# A nanobody against an Rrf2 family regulator

A tyrosine, able both to pack against nonpolar side chains and to form a hydrogen bond, stood out among the leucines and valines of this binding site. The target was an Rrf2 family transcriptional regulator from Pseudobdellovibrionaceae, and the binder was a nanobody (VHH). All structures and outcomes here were computed predictions, and none was measured.

Target sequence: MNKLNKKVEYALMALKHFSEGDDTTVSAKDIAEATHSPAEVTARVLQTLSSHGILKAEYGLHGGYRLAKDLSKVSVYELMNIVDGSTDLAKCLSDKECDLLKNCTIVTPVENLNKKVQDFYKSISIEEVFNV

Starting nanobody: QVQLVETGGGLVQPGGSLRLSCAASGFTSGLSLMGWARQVPGKGLEWVSYIGSKGHADYQDSVKGRFTISRDNAKSTVYLQMNSLKPEDTAVYYCATLEVDLFEGWERLSWGQGTQVTVSS

Structure prediction before any mutation:
């Protein structure tokens, strides 16, 4: 079992919270509390999502964030790139699972598997993740 | 713990057919990729075909048109129908699964024990 980047998990929990609301502005503090997530990491994740147009920042007395994009138009792959900066799953697979198979000495099978995993994530929208 | 049980390998003449099956137990996520890789004698491991939980399939070029992958999500089982078999298809075929839970933040790659397919006169 390989752990995914926690920023992806925090982003998904935050986006799920926004998707369940009625197009309301929510502060970073309230998101972090609702999702039981670290305040500093949550704030950075929300800023990143806003800078990529997934959220819109709202300033002033009731400042915070709201959804700015249709989540059916955002793929899992796209989200991972936005918050992680790297989606190379093949490193984890080649470092551990190939050793267990003994004859994984050729890099090409691992690269092909990684490409298929990336294609799989590209085919799944954030909206679909919430409805699984 | 995911467990993979492969069946359907064997000896077959060129031009023949085999159907591989792989039953998975212990799946806990609705997001998965299931498929087959093979180890050709004297070579490393190469992918053959994969199918996503929504049924999108992909194939290595050398098997397109001859092999068909399918899955039964209710049985957590993936199948590989291999037609027009060639001596070059001789290999140990391994079932592989990638299970993903994005909210719990993990992915899990699992492999079967392998089943021998031999294509020979």
């Amino acid at each position: 079992m390989n752990k995914l980047n926690k920023k992806v998990e925090y982003a998904l929990m935050a986006l799920k919270h926004f998707s369940e609301g009625d197009d309301t502005t929510v502060s970073a503090k309230d998101i972090a509390e609702a999702t039981h997530s670290p305040a500093e990491v949550t704030a950075r994740v929300l800023q990143t999502l806003s800078s990529h147009g997934i959220l819109k920042a709202e300033y002033g007395l009731h400042g915070g964030y709201r959804l700015a994009k249709d989540l059916s138009k955002v793929s899992v792959y796209e989200l991972m790139n936005i918050v992680d900066g790297s989606t190379d799953l093949a490193k984890c697979l080649s470092d551990k699972e190939c050793d267990l198979l003994k004859n994984c000495t050729i890099v090409t099978p691992v690269e092909n598997l990684n490409k298929k995993v990336q294609d799989f994530y590209k085919s799944i929208s954030i909206e679909e993740v919430f409805n699984v | 713990q995911v467990q993979l049980v492969e069946t359907g390998g064997g000896l077959v003449q060129p031009g023949g057919s085999l159907r591989l099956s792989c039953a998975a137990s212990g799946f806990t996520s609705g997001l998965s990729l299931m498929g087959w890789a093979r180890q050709v004698p004297g070579k490393g491991l190469e992918w053959v075909s994969y199918i996503g939980s929504k049924g999108h399939a992909d194939y290595q070029d050398s098997v397109k048109g001859r092999f068909t992958i399918s899955r039964d999500n209710a049985k957590s089982t993936v199948y590989l129908q291999m037609n027009s078999l060639k001596p070059e298809d001789t290999a140990v075929y391994y079932c592989a699964t990638l299970e993903v839970d994005l909210f719990e933040g993990w992915e899990r790659l699992s492999w079967g024990q392998g089943t021998q397919v031999t294509v020979s006169s």

Residues were numbered sequentially along each chain, without an antibody numbering scheme. At the start, the nanobody's CDR3 touched that tyrosine, target Tyr121, and ran along the target's N-terminal segment. Each step mutated the incumbent, meaning the best design so far.

## 1. Glycine in place of Glu107

Glu107 in CDR3 paired its backbone with target Asn2, hydrogen-bonded to target Asn2 and Tyr121, and lay against target Leu4 and Leu89. The glycine variant's predicted grip was looser than before. It could not be placed reliably, and the missing side-chain contacts were the likely cost. The starting design stayed.

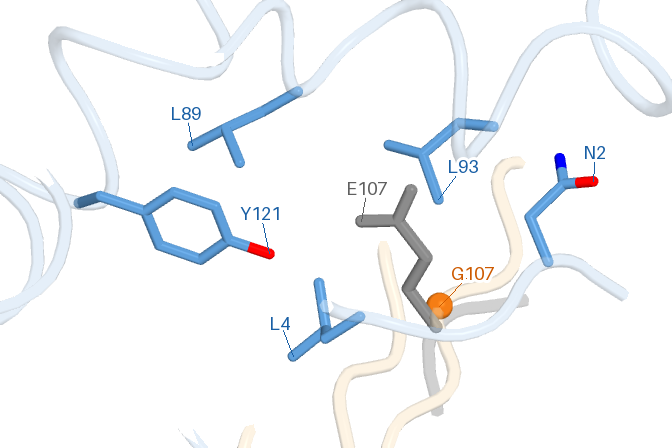
Glycine in place of Glu107 near target Asn2, Leu4 and Tyr121, with the old side chain gray, the new orange and target residues blue in all close-ups. Here and below, any dashes link polar atoms that lie close in one sampled model; some don't hold up in repeat predictions, and the text doesn't count them.

## 2. Glutamate in place of Gly105

Gly105 in CDR3 formed a backbone hydrogen bond with target Leu4. Glutamate was flagged for a large predicted loss of affinity and was dropped. No dependable binding mode emerged. A long acidic side chain may have been crowded here, and repelled by target Glu9.

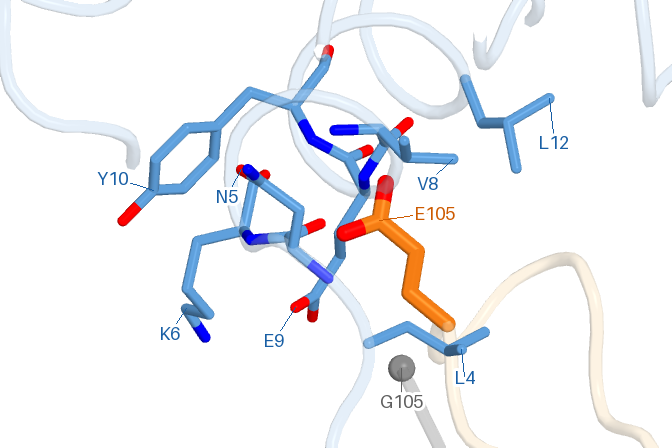
Glutamate in place of Gly105, overlaid on the earlier pose near target Leu4, Lys6 and Glu9.

## 3. Tryptophan in place of Leu31, lysine in place of Trp106

Leu31 in CDR1 touched target Val132, and Trp106 in CDR3 rested on target Met1. Introduced into the incumbent, the pair produced a large loss in predicted binding and was discarded. The resulting complex was uncertain. Added bulk at 31 or lost aromatic packing at 106 could have been responsible.

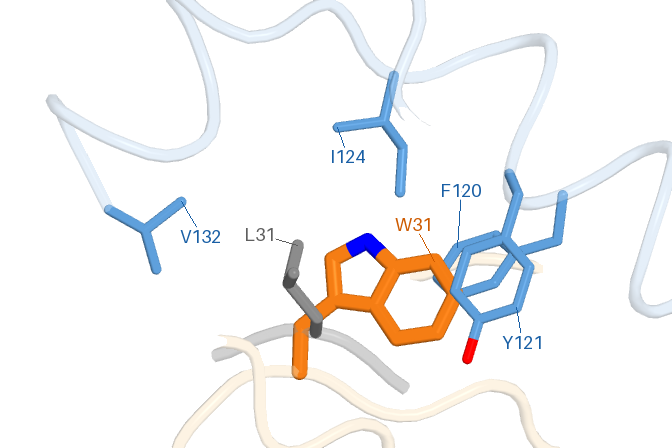
Tryptophan in place of Leu31, overlaid on the earlier pose near target Phe120, Ile124 and Val132.

## 4. Alanine in place of Gly52, proline in place of Leu109

Gly52 in CDR2 grazed target Phe120, while Leu109 in CDR3 leaned on target Leu113. This variant's modelled grip was far looser, so the incumbent stood. Its position on the target was unresolved. Proline may have distorted CDR3, but its effect could not be separated from the alanine's.

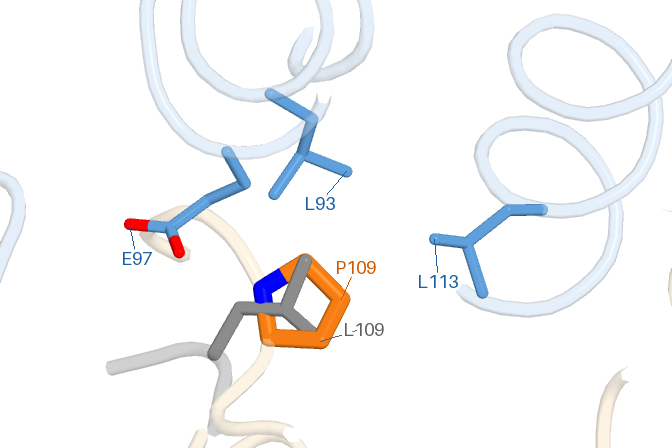
Proline in place of Leu109, overlaid on the earlier pose near target Leu93, Glu97 and Leu113.

## 5. Threonine in place of Gly30

Gly30 in CDR1 made only glancing contact with target Val132. Threonine drew a flag for a large drop in expected affinity and was not kept. The variant had no trustworthy placement, and so small an original contact did not explain the loss. Branching next to the backbone may have strained the loop.

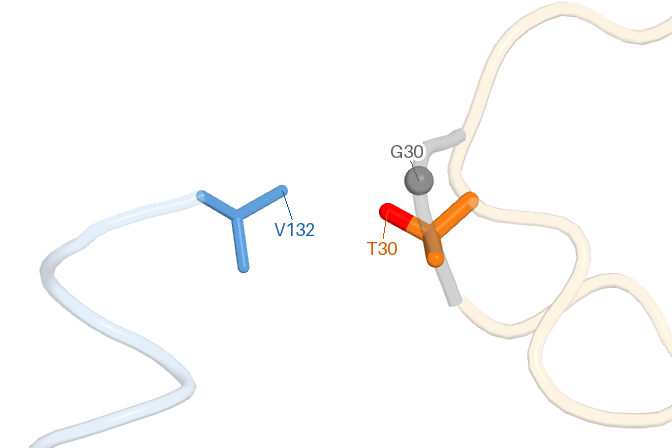
Threonine in place of Gly30, beside target Val132.

## 6. Isoleucine in place of Leu98

Leu98 in CDR3 sat against target Val117. Placed in the incumbent, isoleucine produced a loss in computed binding, and leucine stayed. The new contacts could not be established. Because the two residues share size and nonpolar character, shape probably made the difference.

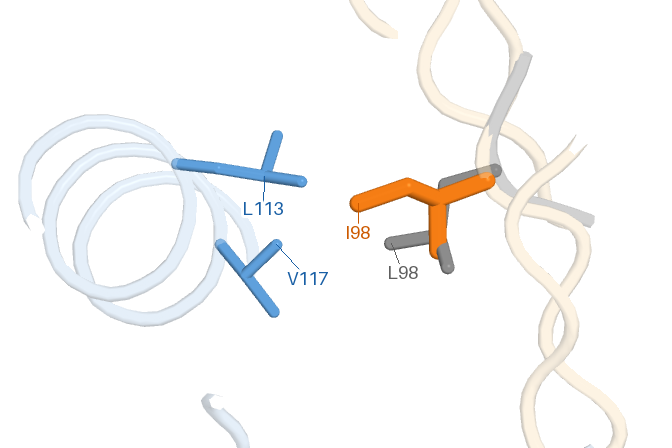
Isoleucine in place of Leu98, near target Leu113 and Val117.

## 7. Serine in place of Gly105

The binder's Gly105 held target Leu4 through its backbone alone. The serine variant's predicted grip was tighter than before, and it became the incumbent. Ser105 kept the backbone bond, packed against target Leu4 and added a hydrogen bond to target Glu9. Its hydroxyl apparently reached the carboxylate without enough bulk to push the backbones apart.

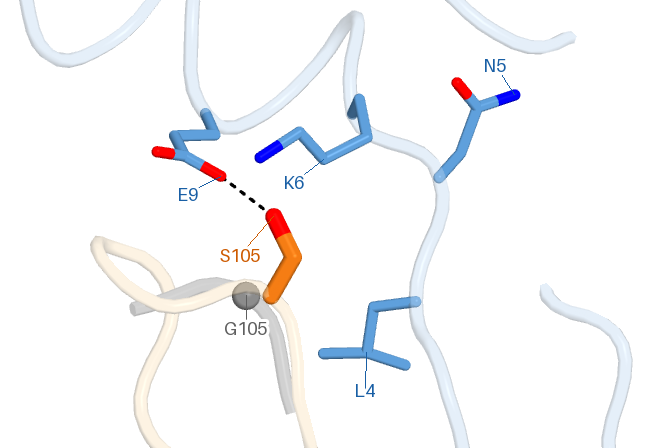
Serine in place of Gly105, near target Leu4, Lys6 and Glu9.

## 8. Lysine in place of Arg108

Arg108 in CDR3 lay against target Met1. Lysine was flagged as making little difference to predicted affinity and was not carried forward. It touched the same methionine, suggesting that either long side chain could supply this contact.

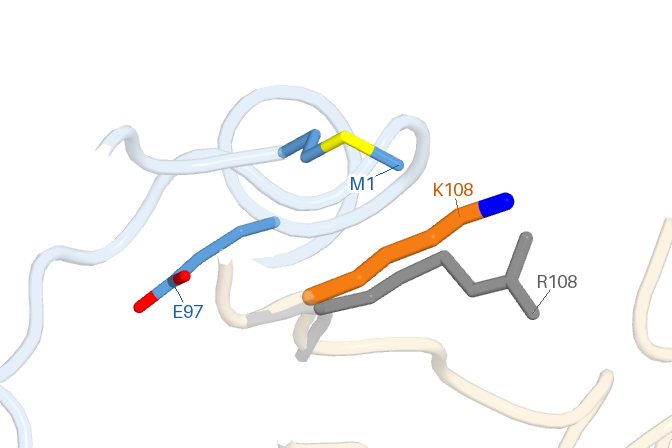
Lysine in place of Arg108, near target Met1 and Glu97.

## 9. Leucine in place of Phe103, tyrosine in place of Glu107

Phe103 in CDR3 nestled among target Leu12, Met13, Val129 and Phe130, while Glu107 touched target Asn2 and Leu4 and hydrogen-bonded to target Tyr121. Together the mutations produced a loss in predicted binding and were set aside.

Leu103 no longer reached target Met13 or Phe130. Tyr107 lost the bond to target Tyr121, though it gained packing with target Leu89, Cys92 and Leu93 and a bond to the Cys92 backbone. Elsewhere, binder Leu33 and Ser105 gained packing with target Val117 and Glu9 respectively, while binder Leu31 and Leu102 lost target Ile124 and Val129. The losses presumably outweighed the gains, but neither mutation could be blamed alone.

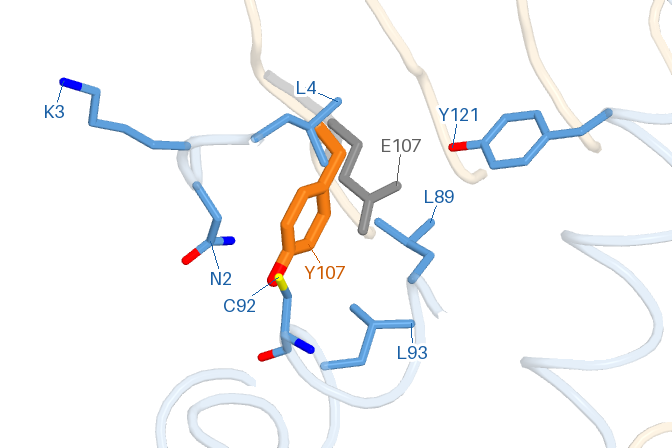
Tyrosine in place of Glu107, near target Leu89, Cys92, Leu93 and Tyr121.

## 10. Phenylalanine in place of Ser105

The binder's Ser105 hydrogen-bonded to target Glu9 and the target Leu4 backbone. With phenylalanine, the modelled grip was far looser, and serine stayed. No reliable complex was found. The ring could not replace the hydroxyl's bond and was probably too large for the space.

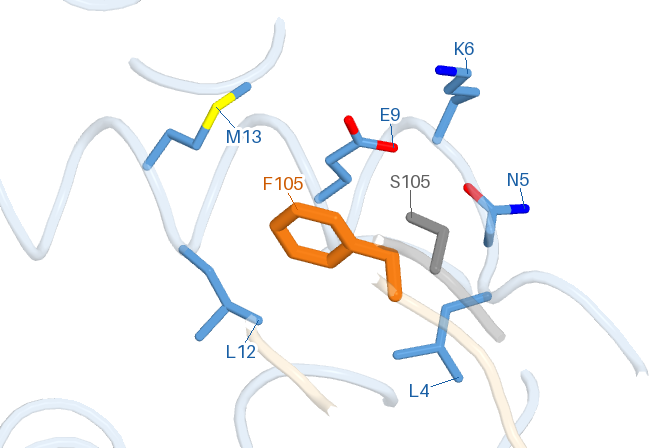
Phenylalanine in place of Ser105, near target Leu4, Glu9 and Leu12.

## 11. Glycine in place of Ser53

Ser53 in CDR2 only brushed target Phe120. Glycine registered as roughly neutral for predicted affinity, leaving the incumbent in place. Gly53 made no consistent target contact, so the serine had probably contributed little.

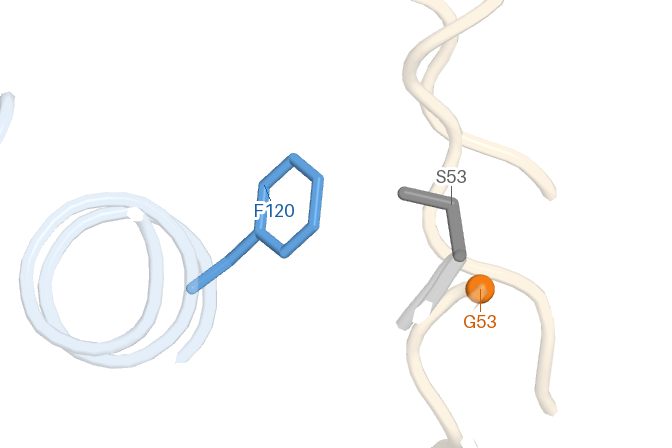
Glycine in place of Ser53, near target Phe120.

## 12. Tyrosine in place of Leu31

In the incumbent, Leu31 of CDR1 touched target Ile124 and Val132. Introducing tyrosine produced a loss in computed binding, so leucine was retained. Tyr31 kept both contacts, reached target Glu128 and Val129, and hydrogen-bonded to their backbones. These added contacts did not explain the loss, though taking the hydroxyl out of water may have cost more than they repaid.

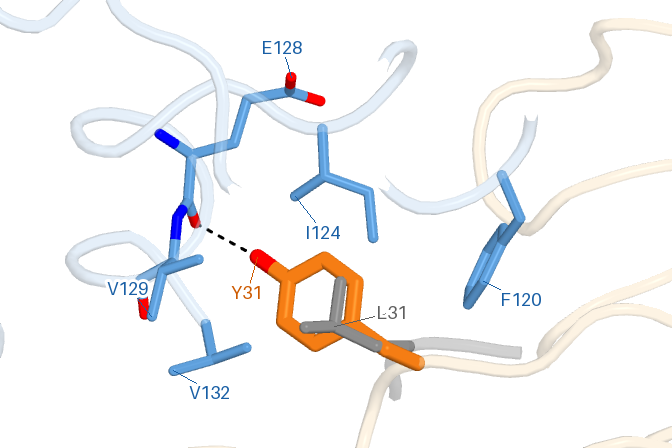
Tyrosine in place of Leu31, near target Ile124, Glu128, Val129 and Val132.

## 13. Leucine in place of Ser105

Ser105 of CDR3 fitted against target Leu4 and offered its hydroxyl to target Glu9. The leucine variant's expected grip was much looser, and it was rejected. Its placement was uncertain. A branched, nonpolar side chain probably suited this close, partly polar spot poorly.

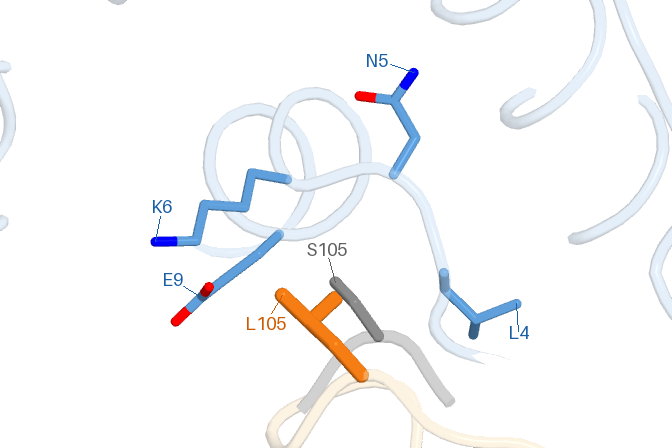
Leucine in place of Ser105, near target Leu4, Asn5, Lys6 and Glu9.

## 14. Lysine in place of Ser105

The binder's Ser105 linked target Leu4 and the acidic target Glu9. Lysine was flagged for a steep fall in predicted affinity and was dropped. No clear binding mode remained. Although lysine could in principle pair with the glutamate, its length and the nearby charge of target Lys6 may have counted for more.

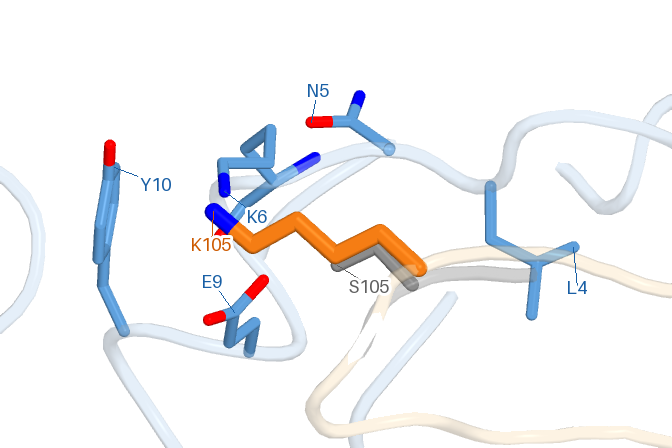
Lysine in place of Ser105, overlaid on the earlier pose near target Leu4, Lys6 and Glu9.

## 15. Glutamate in place of Gly30, proline in place of Leu98

Gly30 in CDR1 skimmed target Val132, and Leu98 in CDR3 pressed on target Val117. Added to the incumbent, these mutations produced a large loss in modelled binding and were discarded. The variant could not be positioned with confidence. Proline plausibly disrupted the base of CDR3, although the glutamate may also have contributed.

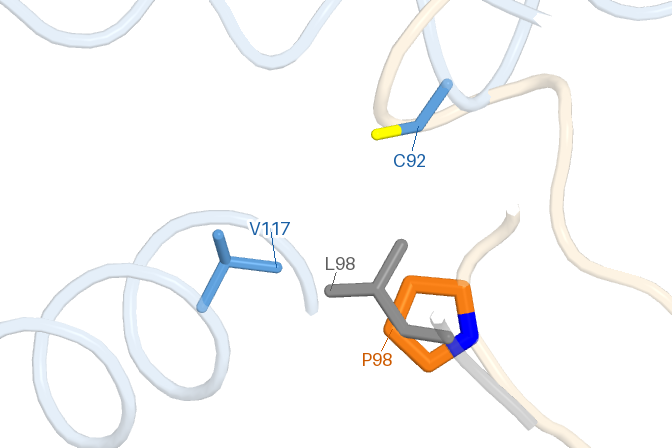
Proline in place of Leu98, overlaid on the earlier pose near target Cys92 and Val117.

## 16. Glutamine in place of Glu107

Glu107 of CDR3 bonded to target Tyr121 and the target Asn2 backbone, and packed against target Asn2 and Leu4. The glutamine variant's predicted grip was tighter, making it the incumbent, with Ser105 retained.

Gln107 kept both hydrogen bonds, added one to the backbone of target Leu89, and packed against target Leu4 and Leu93. Binder Leu109 also gained contact with target Leu93. Unlike a carboxylate, an amide can donate a hydrogen bond to a backbone carbonyl, and it was probably easier to bury among leucines.

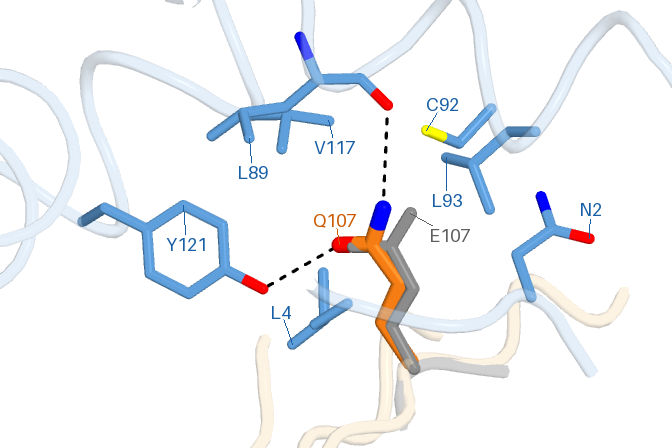
Glutamine in place of Glu107, near target Asn2, Leu89, Leu93 and Tyr121.

## 17. Tyrosine in place of Ser105

The binder's Ser105 now touched target Lys6 as well as bonding to target Leu4 and Glu9. Tyrosine was flagged for a large loss of computed affinity, and serine stayed. The complex was unresolved. A hydroxyl at the end of a bulky ring presumably could not stand in for one close to the backbone.

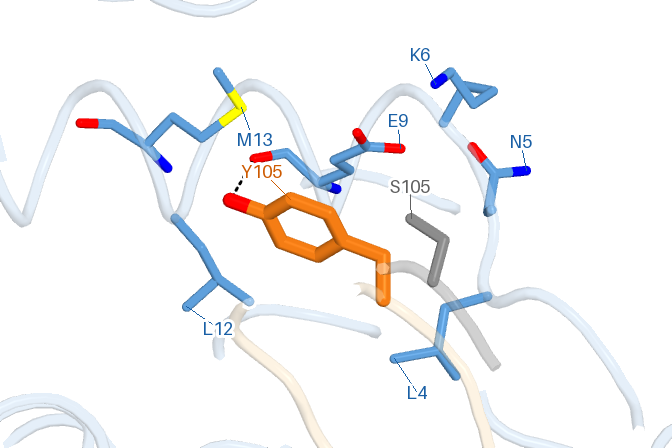
Tyrosine in place of Ser105, near target Leu4, Lys6, Glu9 and Met13.

## 18. Lysine in place of Gly30, phenylalanine in place of Leu109

Gly30 in CDR1 scarcely reached target Val132, while Leu109 in CDR3 lay against target Leu93 and Leu113. Introduced into the incumbent, the pair produced a gain in predicted binding, and both were kept. Lys30 packed against target Val132, and Phe109 met the same two target leucines. The lysine's hydrocarbon stem, the larger ring or both may have improved packing, as neither mutation was tested alone.

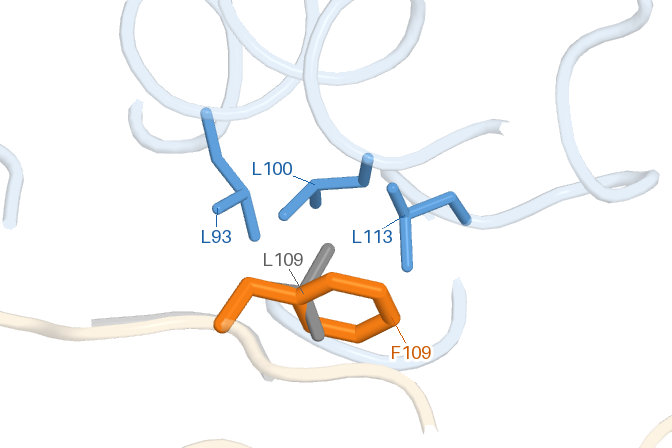
Phenylalanine in place of Leu109, near target Leu93, Leu100 and Leu113.

## The resulting design

The best design came from step 18 and carried Lys30, Ser105, Gln107 and Phe109. It was predicted to bind far better than the start, and its interface was modelled with confidence.

Final nanobody: QVQLVETGGGLVQPGGSLRLSCAASGFTSKLSLMGWARQVPGKGLEWVSYIGSKGHADYQDSVKGRFTISRDNAKSTVYLQMNSLKPEDTAVYYCATLEVDLFESWQRFSWGQGTQVTVSS

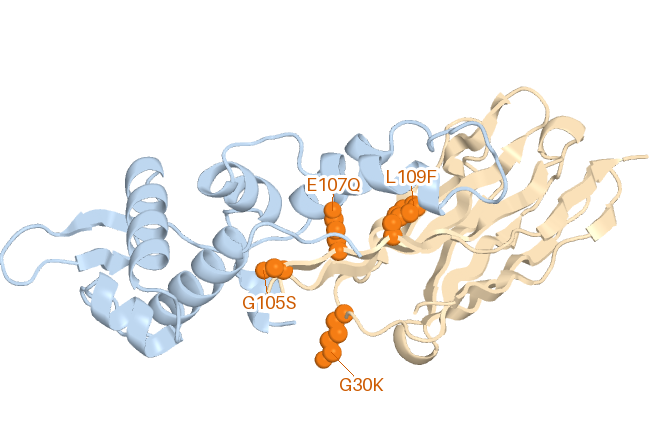
The whole final complex, with the target pale blue, the binder pale orange and side chains that differ from the start as orange spheres.

## What the target wanted from a binder

The predictions favored an interface carried mainly by CDR3, with binder positions 105 and 107 pairing their backbones with target Leu4 and Asn2. Position 105 needed a small residue, preferably serine to reach target Glu9. Glutamate, leucine, lysine, phenylalanine and tyrosine there all caused large predicted losses. At 107, neutral glutamine did best, bonding to target Tyr121 in nonpolar surroundings.

Around these bonds, the predictions favored well-fitted hydrophobic side chains. Binder Leu102 and Phe103 covered the patch around target Leu12 and Val129, binder Leu98 met target Val117 and Phe120, and binder Phe109 met target Leu93 and Leu113. In CDR1, Lys30 and Leu31 lay against target Val132, though Lys30 was favored only as tested alongside Phe109. Framework packing and a salt bridge from binder Lys54 to target Glu128 added untested support, while the mutations at 53 and 108 mattered little.

The predictions argued against threonine at 30, isoleucine at 98, tyrosine at 31 and glycine at 107. Both variants with proline in CDR3 also fared badly, although each carried a second mutation. Extra contacts alone did not ensure better predicted binding, and the clearest gains came from modest changes that added a hydrogen bond while preserving the backbone pairing.